Designing a minibinder against the Clp protease proteolytic subunit

The starting design is a 63-residue minibinder that lays two helices and a C-terminal tail against its target, the ATP-dependent Clp protease proteolytic subunit. All structures and binding effects here are computed, and none has been tested by experiment.

Target sequence: MPKKPNYFQMKRKSQSKGEIYIYGDIVSDKWLETDVTATDFKNQLDELGDVNEIDVHINSSGGSVFEGHAIYNMLKMHSAKVNIYIDALAASIASVIAMSGDTIFMHKNSFLMIHNSWVMTIGNAEELRKTADLLDKTDGVSNTAYLDKATNLSQEELKQLLDAETWLTADEALSMGFVDEVLGANEMAASISEEQLKRFNHVPEIVEKDVDKITKIDDIDTSDSVETPKKAMSQEEKEAREKIKRECENLKITMNF

Starting design: PSEEARIKAEQQKIAIREAYMELRDALDNDPEVSAEELQAMLDNVIAMYLQYVKDNGEIHITI

Structure prediction before any mutation:
Amino acid sequence: MPKKPNYFQMKRKSQSKGEIYIYGDIVSDKWLETDVTATDFKNQLDELGDVNEIDVHINSSGGSVFEGHAIYNMLKMHSAKVNIYIDALAASIASVIAMSGDTIFMHKNSFLMIHNSWVMTIGNAEELRKTADLLDKTDGVSNTAYLDKATNLSQEELKQLLDAETWLTADEALSMGFVDEVLGANEMAASISEEQLKRFNHVPEIVEKDVDKITKIDDIDTSDSVETPKKAMSQEEKEAREKIKRECENLKITMNF
Amino acid sequence: PSEEARIKAEQQKIAIREAYMELRDALDNDPEVSAEELQAMLDNVIAMYLQYVKDNGEIHITI
């Protein structure tokens, strides 16, 4: 393998350039080490000191609207140039945070997912109507962030994308104005080898495995019977457990503590 | 909010986190726990959370 040029060093090595990672759920109370709060983010931002540029790397499924709006505002108000890098996923409120960038980069195998806010609550009709009104208002705030970046997108076009819970590829996000530049995985290889990329489970395999996920029948076919004899799972039970796992992940984000 | 109310709310959050972690451990690490049992555990965590919301009047909005 040829010796990699110092691309990685040139991109991040000036003492005037900082780097922050948002690699996890955005929450008000941490309970996983990967969780990110607005307070954690502020502390990391302050620890950078006097920098002219900040690279913010995003891999997040989203979370709390209010925590995310705080992070967005911190980045928007910062005096440094903010470069956003969508490394794998910027979903939900993380996609709003991504819109704070002065320049927004997105890897060709990553996704931007946008949708309306939601809540799990209980109440009578008046309480539920007040909650619905609050969701509309918080969506209005988030929508401003999208439209300030994607200036060619109409409010009606944005509404349709949000209502559809749209997953955007890098090329789609670029075309719509959500991002400024699409990065190729191999162009970053000057500082990251293909062997280093193979340590990450998702980035190259997510795109190449989209066909495998669609046509990968191993998770649904008869081979699931190779487990221990008494504890082997049927295909139906395996599917039910996967659905429950998805619900747990959603619940964790919803509880926000 | 009284100090007693704050302590109760914190105790509710701790109980919810513990129930959620028990569910995750069973789901991730125990193939003997049936999907039906896991669903019951999930329904319980949801019920505990909704009671917390009702008791404390908190609304957590997610995107």

Binder helix 1 lies against target D29 and W31 and the target's C-terminal stretch from R241 to F257. Helix 2 follows the same stretch and reaches the target loop at M120 to I122. In the tail, binder I61 rests on target V65, L134 and L135, while binder I63 sits in a pocket bordered by target S92, I93 and H115.

Problem: Do L50P in helix 2 and I61Q in the tail weaken predicted binding?

Solution: Yes, the variant is predicted to be weaker, and the starting design remains the running best. P50 keeps target I122 but loses M120 and T121. Q61 gives up a backbone hydrogen bond to target V65 and the packing against V65, L134 and L135, only grazing V119. Proline tends to disrupt helices and glutamine suits a nonpolar patch poorly, so either could be responsible.

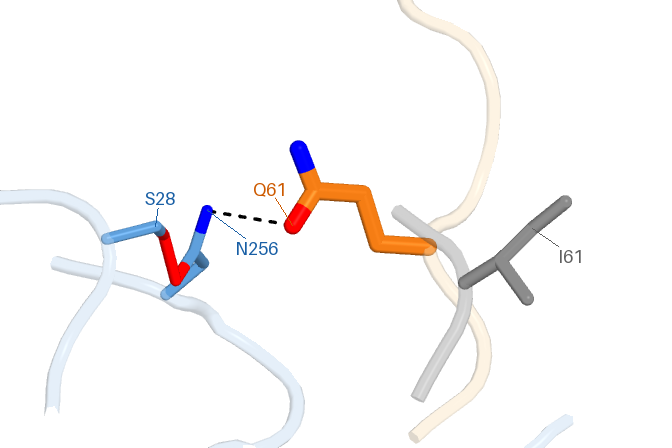
I61Q near target S28 and N256, with the old binder laid onto the new pose, the old side chain gray, the new one orange and target residues blue. Dashes in these pictures mark polar contacts in a single prediction; the text counts only contacts that most of the models share.

Problem: After Q39E in helix 2, is the binder expected to bind more or less avidly?

Solution: Apparently neither; predicted binding looks about the same, and the substitution is dropped. Q39 only brushes target I244 and E247. E39 puts a negative charge near target E247, but any repulsion seems to matter little at so marginal a contact.

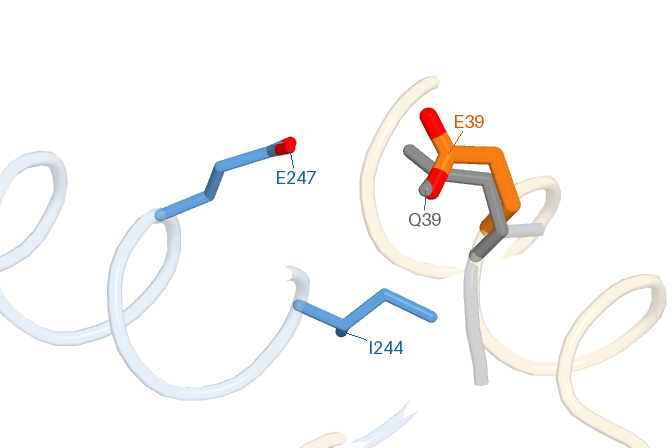
Q39E beside target I244 and E247.

Problem: Is modelled binding diminished in the H60L variant?

Solution: No, it is essentially undiminished in the model, though without a gain H60 stays. This tail position trades contact with target N256 for contact with F257, apparently an even exchange.

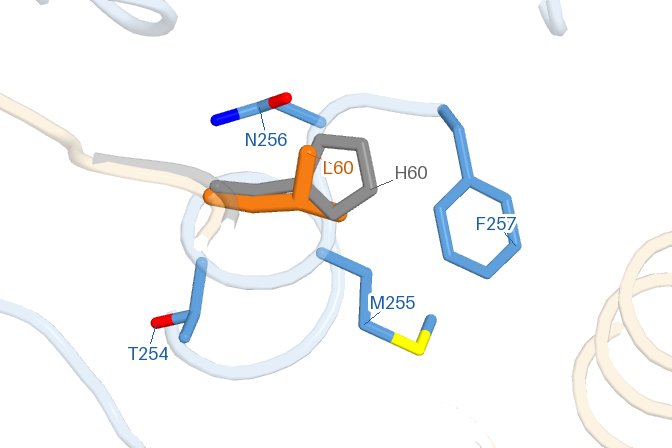
H60L with target T254, M255, N256 and F257.

Problem: Would D30K and A35E likely compromise the binder's hold on the target?

Solution: Unlikely; the predicted hold stays about the same, and neither is kept. Binder position 30, in the loop between the helices, hydrogen-bonds to target R241 through its backbone, which lysine also does. At the start of helix 2, E35 loses alanine's backbone hydrogen bond to target E237 and leans on A240 instead.

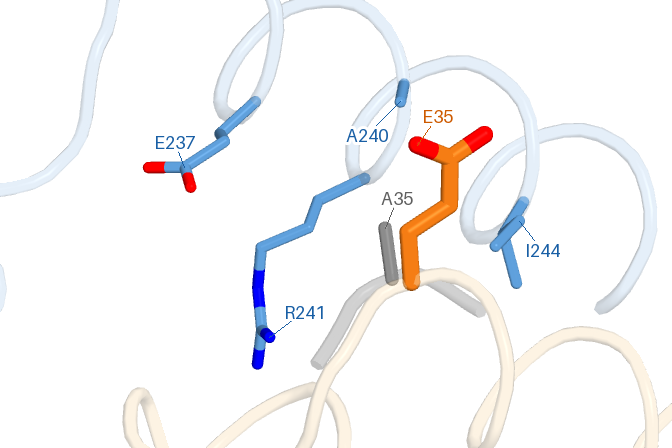
A35E with target E237, A240, R241 and I244.

Problem: Comment on whether I63Q, at the tip of the tail, favours or disfavours predicted binding.

Solution: It favours predicted binding, and this variant becomes the running best. Like isoleucine, glutamine makes backbone hydrogen bonds with target G63 and I93. It sheds some packing, including that on target V65, but adds hydrogen bonds to target S142, Y146 and the backbone of H115. The pocket seems to reward an amide that pairs with polar groups an isoleucine side chain cannot satisfy.

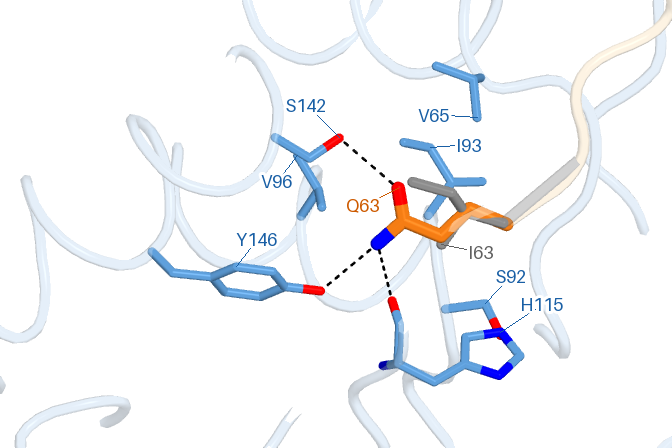
I63Q among target S92, I93, H115, S142 and Y146.

Problem: Do L38V and V53Q, both in helix 2, make for a weaker binder in the model?

Solution: Not weaker; it is predicted to be stronger, and both join the running best. The shorter V38 keeps target I244 and lets go of R241. Where V53 hardly reaches the target, Q53 hydrogen-bonds to target T121 and the backbone of M120. Elsewhere, binder Y20 gains contact with target M255, and binder Q39 with target I244. Because the substitutions arrive together, neither can claim the gain alone.

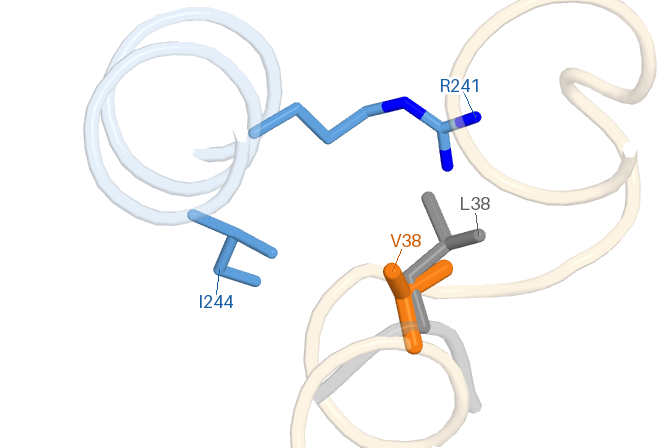
L38V beside target R241 and I244.

Problem: After V45T and Y49F in helix 2, is modelled binding more or less avid?

Solution: More avid, the model suggests, and both are carried forward. T45 rests on target L251 as valine does. Without the hydroxyl, F49 loses a hydrogen bond to the backbone of target T254, but it adds M120 and L251 to its packing on T254, M255 and F257. Binder K54 also gains a salt bridge with target E127. A plain ring may suit these largely nonpolar surroundings, although its effect is not separated from that of V45T.

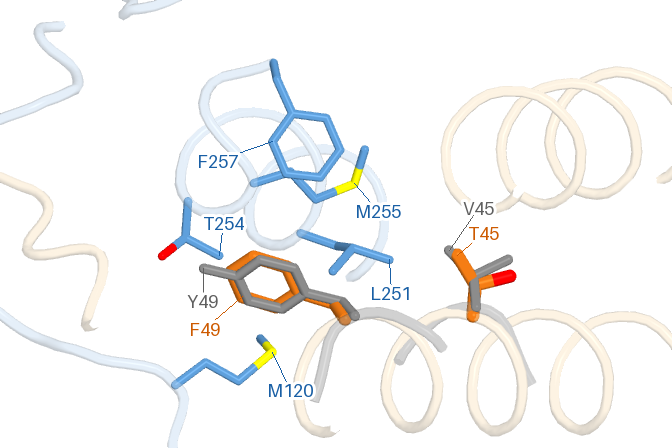
Y49F and V45T with target M120, L251, T254, M255 and F257.

Problem: Is predicted binding diminished in the variant carrying M21N and V33K?

Solution: No, it is computed to be about the same, and the running best stands. In helix 1, N21 touches target W31 as methionine does. In the loop, K33 retains the backbone hydrogen bond to target R241, which probably asks little of the side chain.

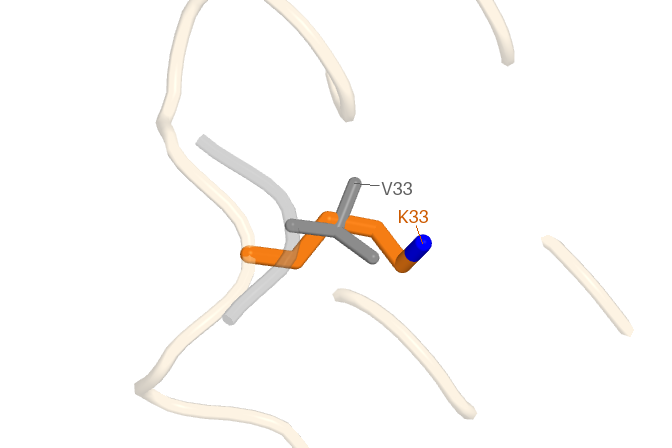
V33K, with no target residue close enough to be drawn.

Problem: Would I16T in helix 1 and I61K in the tail likely compromise the hold?

Solution: Yes, the predicted hold is far weaker, and both are discarded. T16 still meets target M255 and F257, though with less nonpolar surface. K61 loses target F66 but otherwise stays put, bringing a charge among target V65, V119, L134 and L135. Binder R17 loses target F257, and binder K54 its salt bridge. Both variants with a polar residue at position 61 fare poorly, suggesting a need for a hydrophobic one, though each includes a second substitution.

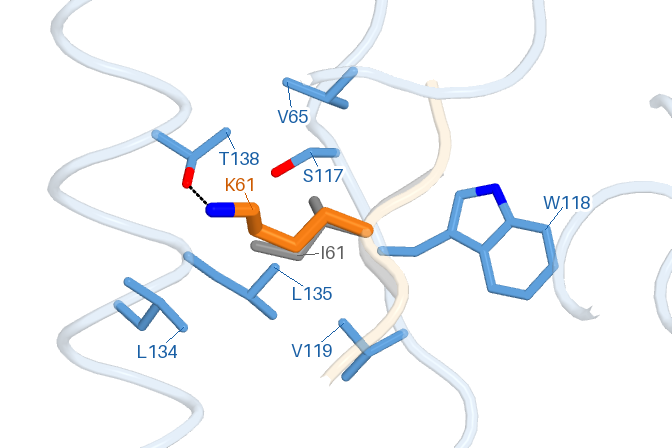
I61K among target V65, V119, L134, L135 and T138.

Problem: Comment on whether Y20R and M21I in helix 1 favour or disfavour modelled binding.

Solution: They strongly disfavour it in the model and are not kept. Y20 lies against target W31, C248, L251 and K252 and hydrogen-bonds to the backbone of C248. Of these, R20 keeps only W31, shifting toward target M255 and N256. Since I21 preserves methionine's contact with target W31, the loss of the well-seated tyrosine is the likelier cause.

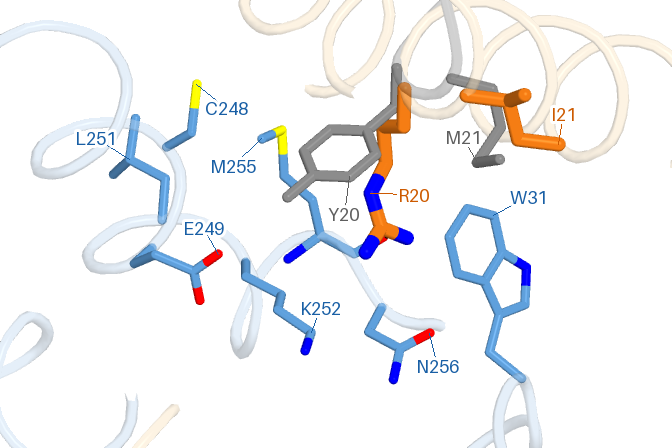
Y20R and M21I with target W31, C248, L251, K252, M255 and N256.

Problem: Are S34H and A35Y, where the loop meets helix 2, expected to make a weaker binder?

Solution: Not weaker, just about equivalent by prediction, so neither is adopted. H34, like serine, only skims target E237 and R241. Y35 adds a hydrogen bond to target E236 and packing on E237 and A240, while binder K54 loses its salt bridge. The contacts do not explain why the additions bring no net gain.

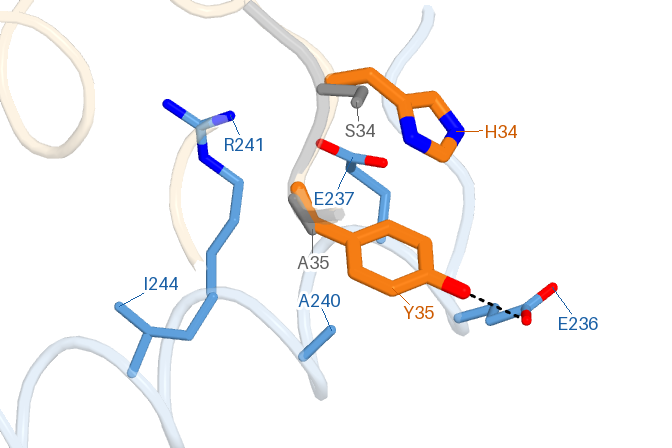
A35Y and S34H near target E236, E237, A240 and R241.

Problem: After L23K in helix 1 and K54R in helix 2, is predicted binding more or less avid?

Solution: Less avid, the model suggests, so the running best is unchanged. K23 still contacts target C248, but places a charge where leucine offers a nonpolar surface. Nearby, binder Y20 loses target L251 and binder R24 loses target C248. R54 keeps target I122 but not the salt bridge with E127. That bridge also vanishes in the preceding variant at no net cost, which tentatively points to L23K.

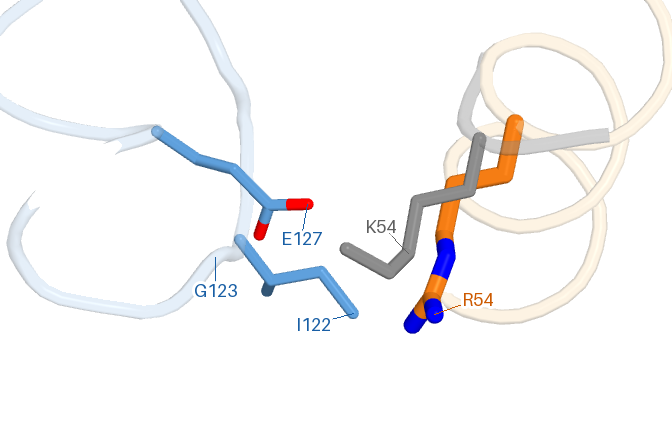
K54R beside target I122, G123 and E127.

Problem: Is computed binding diminished in the variant with L27R and Q63H?

Solution: Yes, it is predicted to be diminished, and both are dropped. In helix 1, R27 loses leucine's contacts with target R241 and I244 and approaches the like charge of target K198. Binder A26 also loses its backbone hydrogen bond to target R241. H63 fills the pocket and keeps its backbone bonds, but forfeits the hydrogen bonds to target S142 and Y146. Either site could account for the decline.

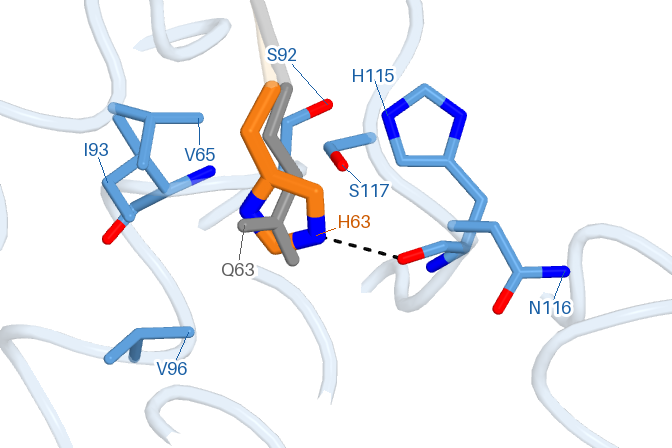
Q63H among target V65, S92, I93, H115, N116 and S117.

Problem: Would K13R in helix 1 and Q53A in helix 2 likely loosen the binder's hold?

Solution: Unlikely; the modelled hold stays much the same, and the running best stands. R13 remains against target F257 but lacks lysine's salt bridge with target D29. A53 loses the hydrogen bond to the backbone of target M120 and has no lasting contact. Neither polar interaction seems essential, a caution against crediting the earlier gain to Q53's hydrogen bonding.

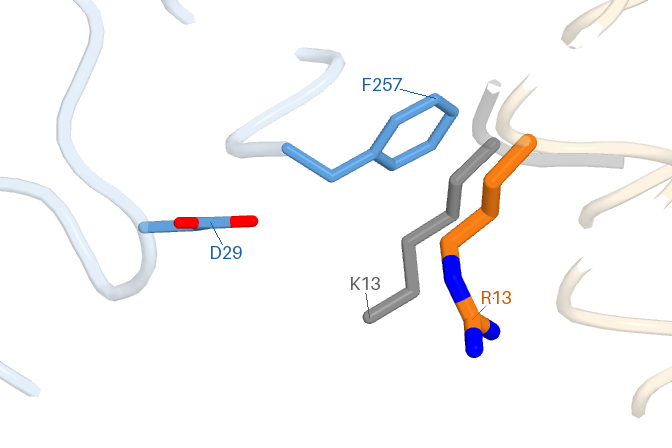
K13R with target D29 and F257.

Problem: Comment on whether F49L and Y52G in helix 2 favour or disfavour predicted binding.

Solution: They do neither appreciably in the model, and are not kept. Of phenylalanine's partners, L49 retains only target M255. G52 loses target F257, as do binder K13, I16 and R17. New contacts may compensate: binder R17 hydrogen-bonds to target N256 and the backbone of target D29, and binder T62 reaches target F257.

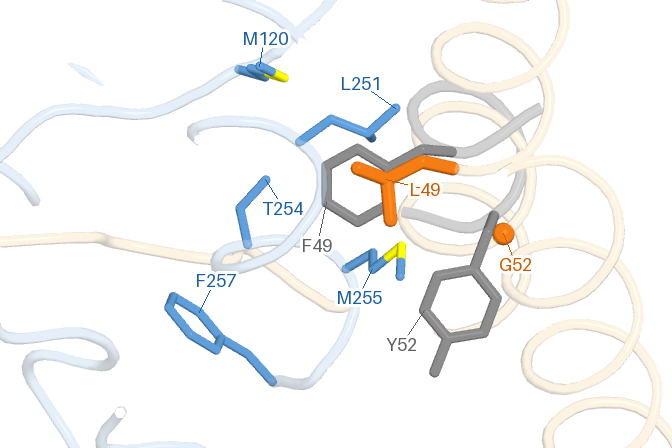
F49L and Y52G with target M120, L251, T254, M255 and F257.

The overall best design carries L38V, V45T, Y49F, V53Q and I63Q. It is predicted to bind far better than the start, with a confidently modelled interface.

Final design: PSEEARIKAEQQKIAIREAYMELRDALDNDPEVSAEEVQAMLDNTIAMFLQYQKDNGEIHITQ

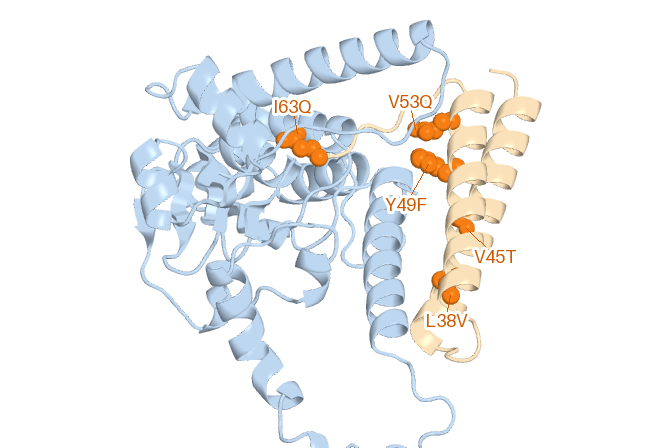
The final complex, with the target pale blue, the binder pale orange and side chains that differ from the start as orange spheres.

Against this target, the predictions favour a tail anchored by backbone hydrogen bonds, with hydrophobic I61 against target V65, L134 and L135, and the amide of Q63 reaching target S142 and Y146. Only I63Q shows a predicted gain in isolation; the other preferences are inferred from paired substitutions. Helix 1 appears best served by aromatic Y20 and nonpolar L23 and L27 along the target's C-terminal helix. Helix 2 does well with V38, T45, F49 and Q53, though neither the ring at 49 nor the amide at 53 looks indispensable.

Binder positions 30, 33, 34, 35, 39 and 60 tolerate the substitutions tried but gain nothing from them. The predictions argue against polar or charged residues at 61, positive charges at 20, 23 and 27, and possibly proline at 50, threonine at 16 and histidine at 63.